How does a small helical protein grip a surface where greasy side chains lie among charged and polar ones? It has to cover the nonpolar patches without stranding the groups that give up water in the process. Here that surface spans a helix and neighbouring strands of ribonuclease P protein subunit p20 from Caenorhabditis, and the binder is a 64-residue miniprotein. Each effect described rests on a computer's assessment of a modelled interface, so structures and outcomes alike are calculated, not measured.

Target sequence: MAIRMTPSSKRFDEKTNEMRRRPPVKPSSNPNHIYITRKTNVESQSKSTEEMLNNAFDEVFIHGMGASINKALVFAMEVERRFGGSVKSDIQTSTVQCTDDIVSLLDLDQSETRHRSVSAVHVHLYRVAS

Starting binder: MKVKEFLEQAAKEKDDGAIYESLLRFLESAPSFEDAVQAYALLKYVRDNGGSRKEIEEMIKLLQ

Computed backbone of the complex, before any changes:
Amino acid sequence: MAIRMTPSSKRFDEKTNEMRRRPPVKPSSNPNHIYITRKTNVESQSKSTEEMLNNAFDEVFIHGMGASINKALVFAMEVERRFGGSVKSDIQTSTVQCTDDIVSLLDLDQSETRHRSVSAVHVHLYRVAS
Amino acid sequence: MKVKEFLEQAAKEKDDGAIYESLLRFLESAPSFEDAVQAYALLKYVRDNGGSRKEIEEMIKLLQ
Repeated sequence: MAIRMTPSSKRFDEKTNEMRRRPPVKPSSNPNHIYITRKTNVESQSKSTEEMLNNAFDEVFIHGMGASINKALVFAMEVERRFGGSVKSDIQTSTVQCTDDIVSLLDLDQSETRHRSVSAVHVHLYRVAS
Repeated sequence: MKVKEFLEQAAKEKDDGAIYESLLRFLESAPSFEDAVQAYALLKYVRDNGGSRKEIEEMIKLLQ
């Protein structure tokens, strides 16, 4: 049976291919750097982040990439709001290079490497003295 | 939905708390990176400056 391209994507068909996303290179492994993903439980992470700012750190860094950007920004806004002005924020944006492997499910010897640029946000939350 | 149309809807809220919640929902659902960053900046401006209906209406006027 010949492999056919689907009309919904140029060379990617989820029925016959698997995308294996290589993890992005993280800039830090410090405990006060929080990476928001699709799997992040916002309520649990919010509680943990508030405990960090109250007890262990004067600042935290919240990172969101691609589809997680909106979630990361909402998360950061709500944490800052809960501190009622005793925590302030700065935002920076960046572009992250990501690598994906497209592996044929019909022929596991066939694979393709794709590169893409992904937008990211970085919110610096920091405690102010007064 | 365009940022201007959303701001016009948010400006119709009864109080400033409802305005904040509407902007937060817009940020959560913004379809592009640029919209999300803009919504965040607007939300922060509203919160940090005591965000009034008048200030939001002024922003809408600037966006035309």

The target's helix presents nonpolar Ile69, Leu73, Val74 and Met77 alongside Asn70, Glu78, Glu80 and Arg81. Its strands add Ser89, Ile91, Thr93, Ser119 and Val121. All mutations are in the binder, and any residue numbered above 64 belongs to the target. Each round is compared with the working design, the best so far, which is initially the starting binder.

Round 1. What does Y20F+Y40L do to the binder's second and third helices?

Prediction: The variant comes out far behind. In the starting binder, Tyr20 lies against Met77 and Arg81 and hydrogen-bonds to Glu78, while Tyr40 covers Leu73, Met77 and Ile91 and hydrogen-bonds to Ser89. Neither replacement has a hydroxyl, which may explain the loss, but the variant cannot be placed reliably on the target.

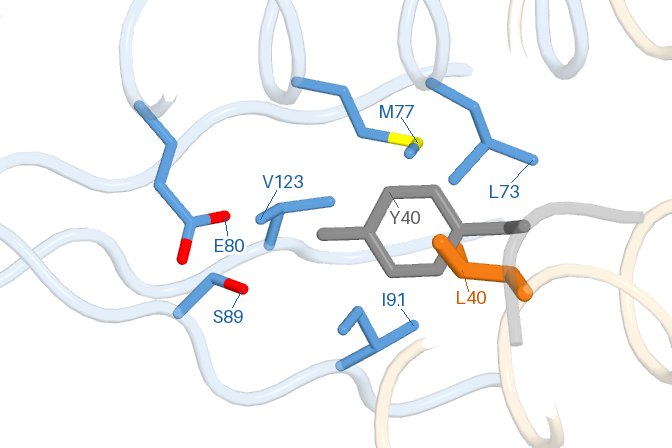
Y40L near the target's Leu73, Met77, Ser89 and Ile91, with the old side chain gray, the new one orange and target residues blue. Only one of the repeated predictions is pictured each time, with dashes for its possible hydrogen bonds; some don't hold up in repeat predictions, and the text doesn't count them.

Round 2. How does Y40Q+L43Y, within helix 3, compare?

Prediction: It is expected to hurt badly, and no dependable binding arrangement emerges. Glutamine can form hydrogen bonds but lacks the broad face of Tyr40, while tyrosine puts a bulky ring where Leu43 meets Met77. Either could disturb the fit.

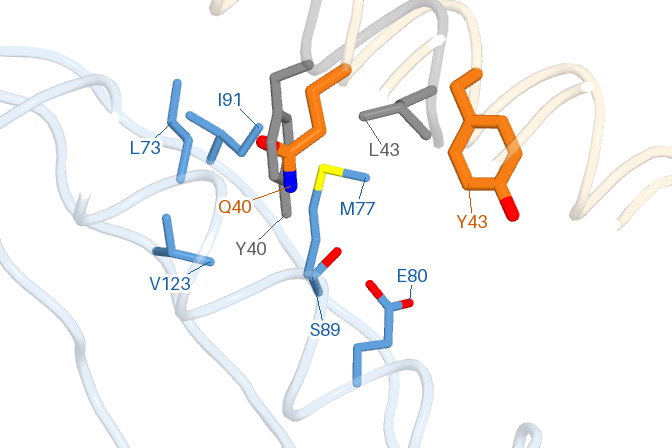
Y40Q+L43Y with the target's Leu73, Met77, Ser89 and Ile91.

Round 3. What follows from L27I+L43F, which keeps both positions nonpolar?

Prediction: Binding is predicted to weaken. Leu27 normally rests against Leu73 and Val74, with its backbone hydrogen-bonded to Asn70. Isoleucine branches closer to the backbone, and phenylalanine outgrows Leu43, so shape may matter as well as greasiness. The modelled complex is too uncertain to confirm this.

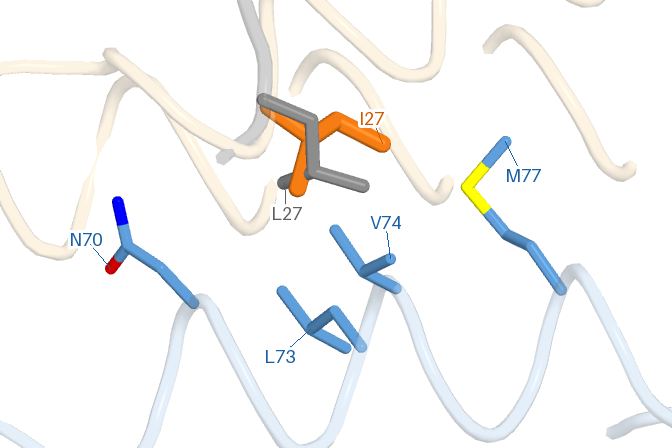
L27I beside the target's Asn70, Leu73, Val74 and Met77.

Round 4. What about P31D+R47F, in the loop after helix 2 and in helix 3?

Prediction: This pair comes out ahead and becomes the working design. Arg47 touches Met77 and forms a salt bridge with Glu80. Phe47 gives up the bridge but lies against Met77, Glu80 and Arg81, whose side chains all offer nonpolar carbon to a ring. Elsewhere, Phe33 loses Val121, and Lys44 loses its hydrogen bond to the Ser89 backbone. Position 31 makes no lasting target contact either way, so the ring is the more visible explanation, though the aspartate may contribute.

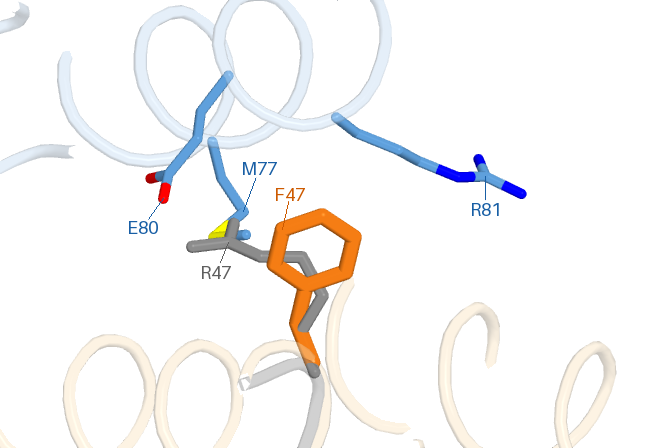
R47F with the target's Met77, Glu80 and Arg81.

Round 5. How does the complex respond to L24F+A36I, which enlarges a side chain on each of helices 2 and 3?

Prediction: The pair is predicted to destabilize it severely. Leu24 sits against Val74 and Glu78, while Ala36 only grazes Ile69, Asn70 and Leu73. Crowding at either position is plausible, but there is no trustworthy structure in which to check.

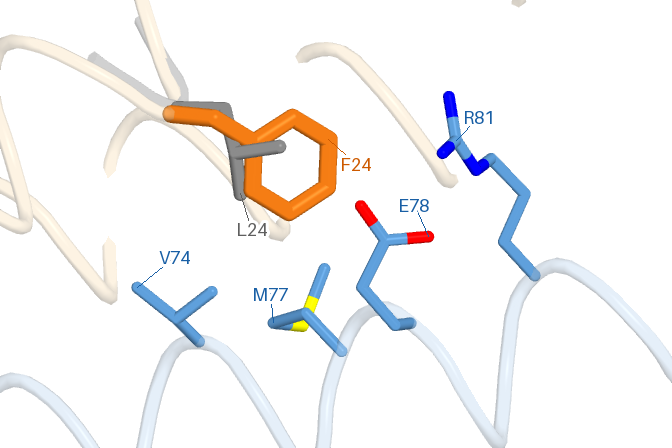
L24F near the target's Val74, Met77, Glu78 and Arg81.

Round 6. What does A36Y do on its own?

Prediction: It falls far behind, again without a reliable placement. This time the cost belongs to a single position. The light contact of Ala36 with Ile69, Asn70 and Leu73 might look like an empty pocket, but there is probably little room beyond its methyl group, a reading that also fits round 5.

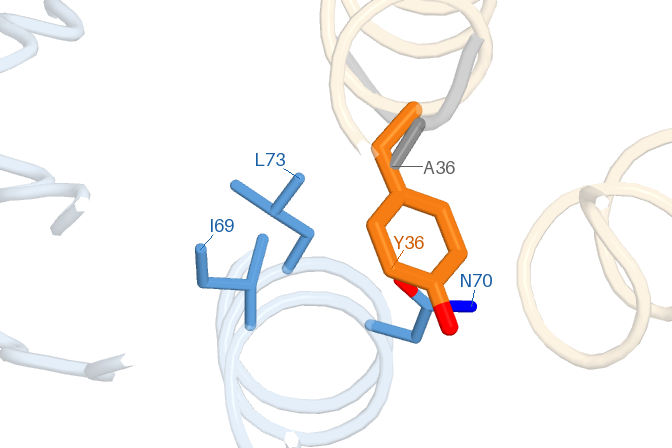
A36Y, laid onto the earlier design's pose, with the target's Ile69, Asn70 and Leu73.

Round 7. Where does V37A+L43I, in helix 3, leave the binder?

Prediction: It is expected to bind much more weakly, and its position on the target is unresolved. Val37 brushes Leu73, Thr93 and Val121, and alanine offers less surface there. Isoleucine reshapes the side chain facing Met77. Either the lost bulk or the altered branching could be responsible.

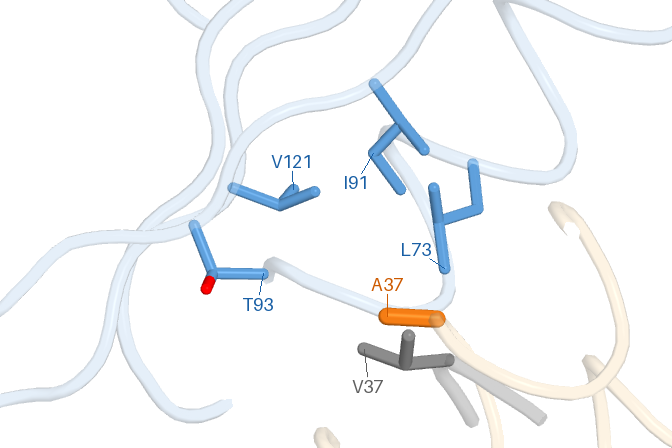
V37A with the target's Leu73, Ile91, Thr93 and Val121.

Round 8. What happens with L27F+F33M, which adds a ring to helix 2 and removes one from helix 3?

Prediction: The exchange is expected to hurt greatly. Phe33 spans Ile69, Thr93 and Ser119, bridging the target's helix and strands, and flexible methionine may fill that space less well. Phe27 may also be too large beside Leu73 and Val74. With no credible bound structure, both remain inferences.

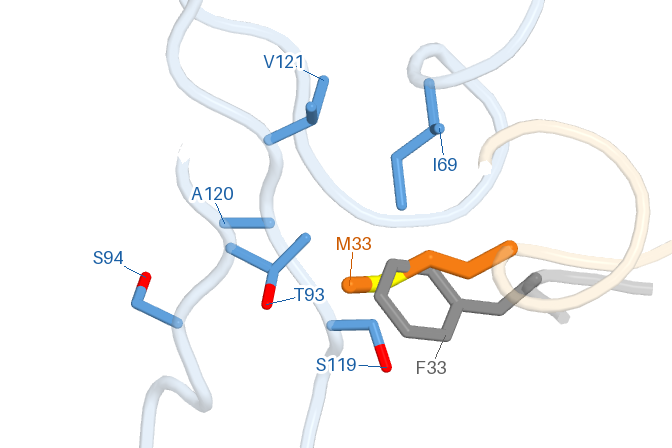
F33M among the target's Ile69, Thr93, Ser119 and Val121.

Round 9. How does Y20F+F33P fare?

Prediction: It comes out behind. Phe20 keeps Met77 and Arg81 but cannot hydrogen-bond to Glu78. The compact Pro33 touches Ile69 and Ser119 but no longer reaches Thr93, and the Leu27 backbone loses its bond to Asn70. Both ends of the interface thus give something up.

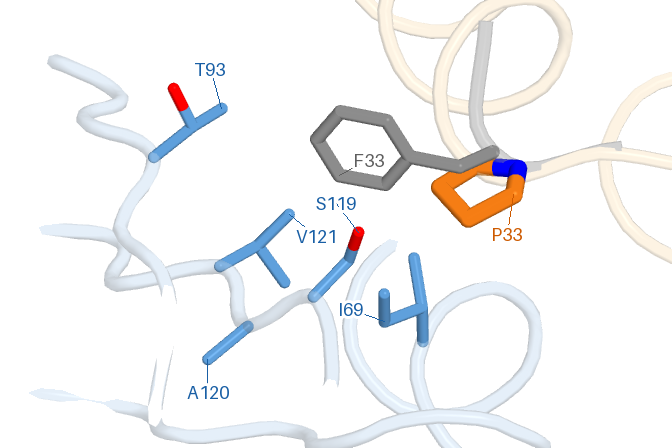
F33P near the target's Ile69, Thr93 and Ser119.

Round 10. What is the effect of A30L+F33Y, in the loop and just beyond it?

Prediction: Much weaker binding is predicted, with no convincing arrangement of the two proteins. Ala30 hydrogen-bonds to Asn70 through its backbone, so a larger side chain adds nothing to that bond and might displace the loop. Tyr33 brings a hydroxyl that needs both space and a partner.

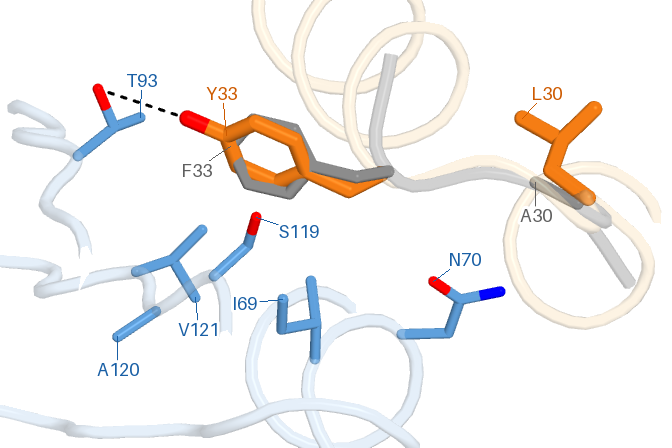
A30L+F33Y with the target's Ile69, Asn70, Thr93 and Ser119.

Round 11. What comes of S29N+I56V, in helices 2 and 4?

Prediction: The variant is predicted to bind more tightly, and both mutations are carried forward. Asn29 only skims Asn70, as Ser29 does, and neither residue at position 56 stays in touch with the target. The contacts do not explain the gain.

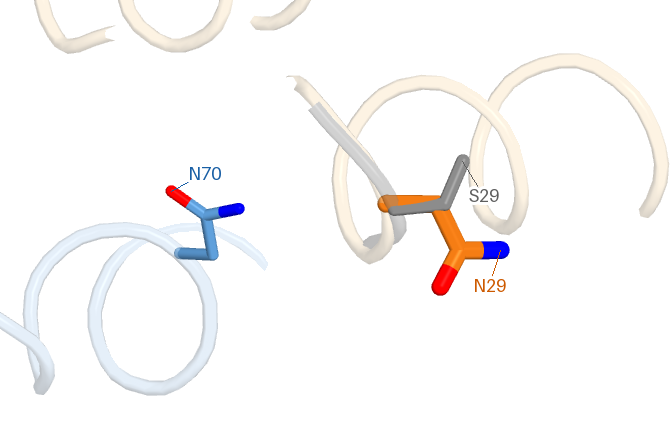
S29N beside the target's Asn70.

Round 12. What does V46F alone do in helix 3?

Prediction: It is expected to help and joins the working design. Neither valine nor phenylalanine here makes a sustained target contact, so the benefit appears indirect. The ring might steady the binder's own fold, though the contacts cannot show that.

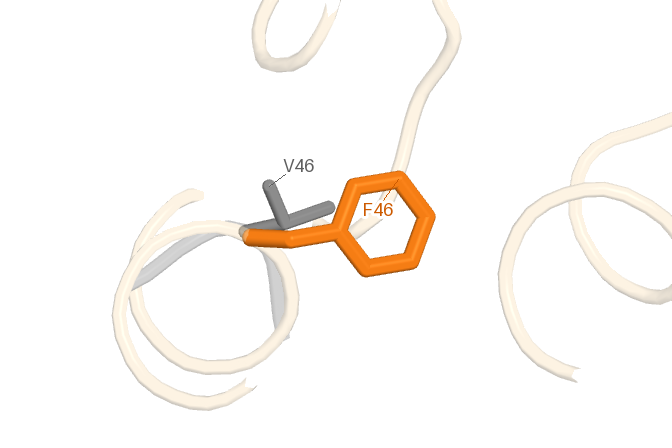
V46F, with no target residue close enough to be drawn.

Round 13. How does Y20F+Y40A compare with the updated working design?

Prediction: It lands behind. Phe20 retains only Arg81 and Ala40 only Leu73, so the hydroxyl bonds to Glu78 and Ser89 disappear along with both residues' cover over Met77. Lys44 loses its salt bridge to Glu80 and bonds to the backbone of Ser89 instead of its side chain. New contacts, Val37 with Thr93 and an Asp48 salt bridge with Lys88, apparently do not compensate.

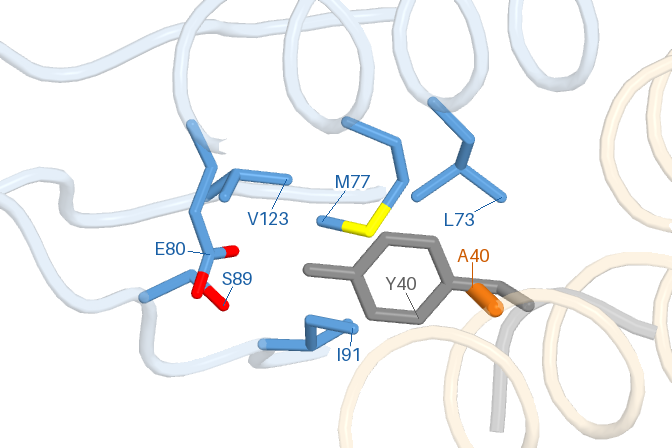
Y40A with the target's Leu73, Met77, Ser89 and Ile91.

Round 14. What about L24F+F33K, which adds a ring at one position and a charge at another?

Prediction: The complex is predicted to be strongly destabilized. Phe24 still meets Val74 and Glu78. Lys33 leaves Ile69, lying along Thr93, Ser119 and Val121 and hydrogen-bonding to the Ser94 backbone. Although Tyr40 gains a bond to Glu80, Tyr20 no longer rests against Glu78, Lys44 loses its bond to Ser89, and Phe47 leaves Met77. Such scattered changes suggest that the binder sits differently.

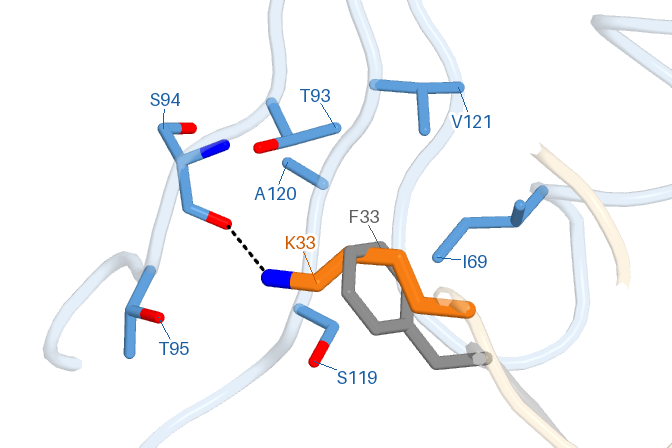
F33K near the target's Ile69, Thr93, Ser94, Ser119 and Val121.

Round 15. Which way does Y20F+F33L move the prediction?

Prediction: Toward weaker binding. Leu33 keeps Ile69 and Thr93 but misses Ser119, and Phe20 loses Glu78. The binder's Glu21 now lies near Glu78, a potentially repulsive pairing. Asp48 gains a salt bridge with Lys88, but the Lys44 bond to Ser89 and the Phe47 contact with Met77 both go.

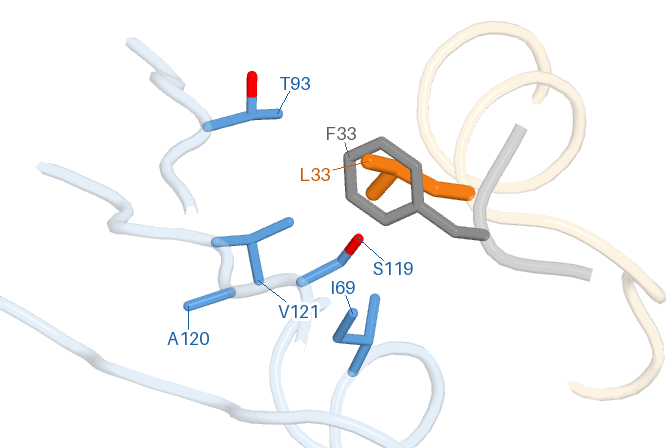
F33L with the target's Ile69, Thr93 and Ser119.

Round 16. What happens when the mutations are paired as Y20F+F33K?

Prediction: The design comes out behind. Lys33 reaches Ile69, Thr93, Ser119 and Val121, but burying a charge there may be costly, and Phe20 again loses Glu78. Val37 picks up Ile91, Lys44 switches to the Ser89 backbone, and Phe47 trades Met77 for Gly84. The setback is smaller than in round 14, suggesting that alongside Lys33, L24F costs more than Y20F.

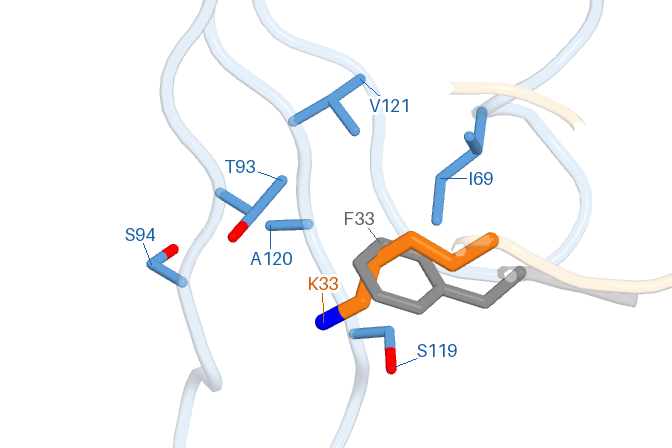
F33K with the target's Ile69, Thr93, Ser119 and Val121.

Round 17. How do the neighbouring mutations L43Y+K44H perform in helix 3?

Prediction: They are expected to hurt substantially. Tyr43 still touches Met77, and His44 hydrogen-bonds to Glu80 and Ser89, but the largely uncharged histidine does not reproduce the Lys44 salt bridge with Glu80. Tyr20 also parts from Glu78, and Phe47 from Met77. Lost charge pairing and extra bulk could both contribute.

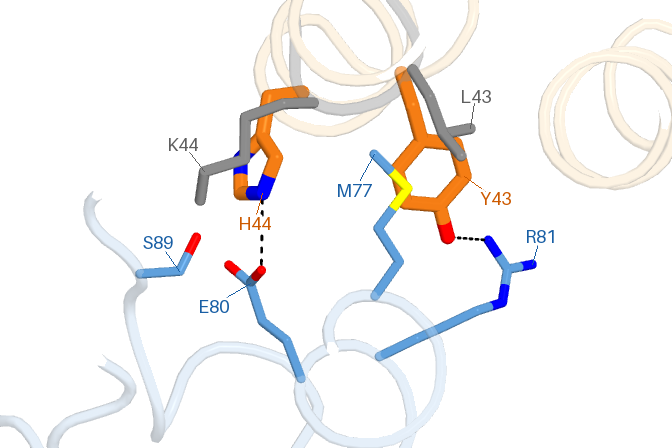
L43Y+K44H near the target's Met77, Glu80, Arg81 and Ser89.

Round 18. What results from L24Y+E28Y, placing two tyrosines on helix 2?

Prediction: The variant comes out far behind. Tyr24 keeps Val74 and Glu78, and Tyr28 keeps both the Val74 contact and the backbone bond to Asn70 that Glu28 makes. Tyr20 merely stops resting against Glu78. The contacts explain little of so large a drop, although every variant with a ring at position 24 has fared very poorly.

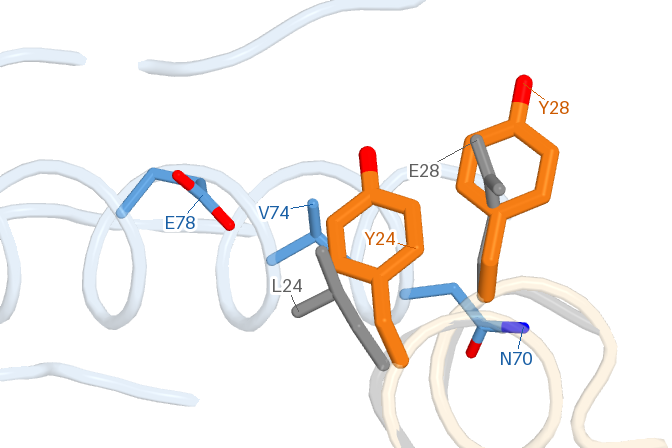
L24Y+E28Y with the target's Asn70, Val74 and Glu78.

The best design overall is the one from round 12, carrying S29N+P31D+V46F+R47F+I56V. It comes out far ahead of the starting binder in the prediction, and its interface is modelled with confidence.

Final binder: MKVKEFLEQAAKEKDDGAIYESLLRFLENADSFEDAVQAYALLKYFFDNGGSRKEVEEMIKLLQ

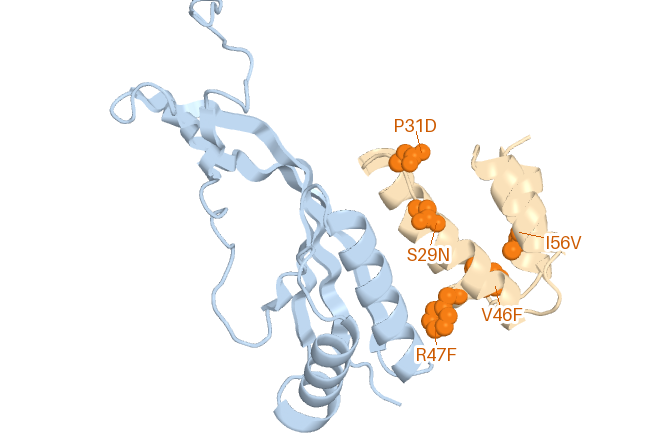
The whole final complex, with the target pale blue, the binder pale orange and the side chains that differ from the start as orange spheres.

What does this target want from a binder? The predictions favor a closely fitted nonpolar centre: Leu24 and Leu27 over the target's Val74, Leu43 against Met77, and Phe33 bridging Ile69 and the strands. They favor tyrosines at 20 and 40, whose rings cover Met77 while their hydroxyls reach Glu78 and Ser89. Around that centre, the best design pairs Lys44 with Glu80 and Glu21 with Arg81, bonds the backbones of Glu28 and Ala30 to Asn70, and lays Phe47 across Met77, Glu80 and Arg81. Its Asp48 remains near the like charge of Glu80, and no round tests a replacement.

The predictions argue against bulk at 36, rings at 24, reshaping the leucines at 27 and 43, and replacing Tyr20, Phe33, Tyr40 or Lys44. Only the warning at 36 rests on a lone mutation; the others come from pairs. They also favor attention to positions off the interface, where phenylalanine at 46 is expected to help without any steady contact with the target.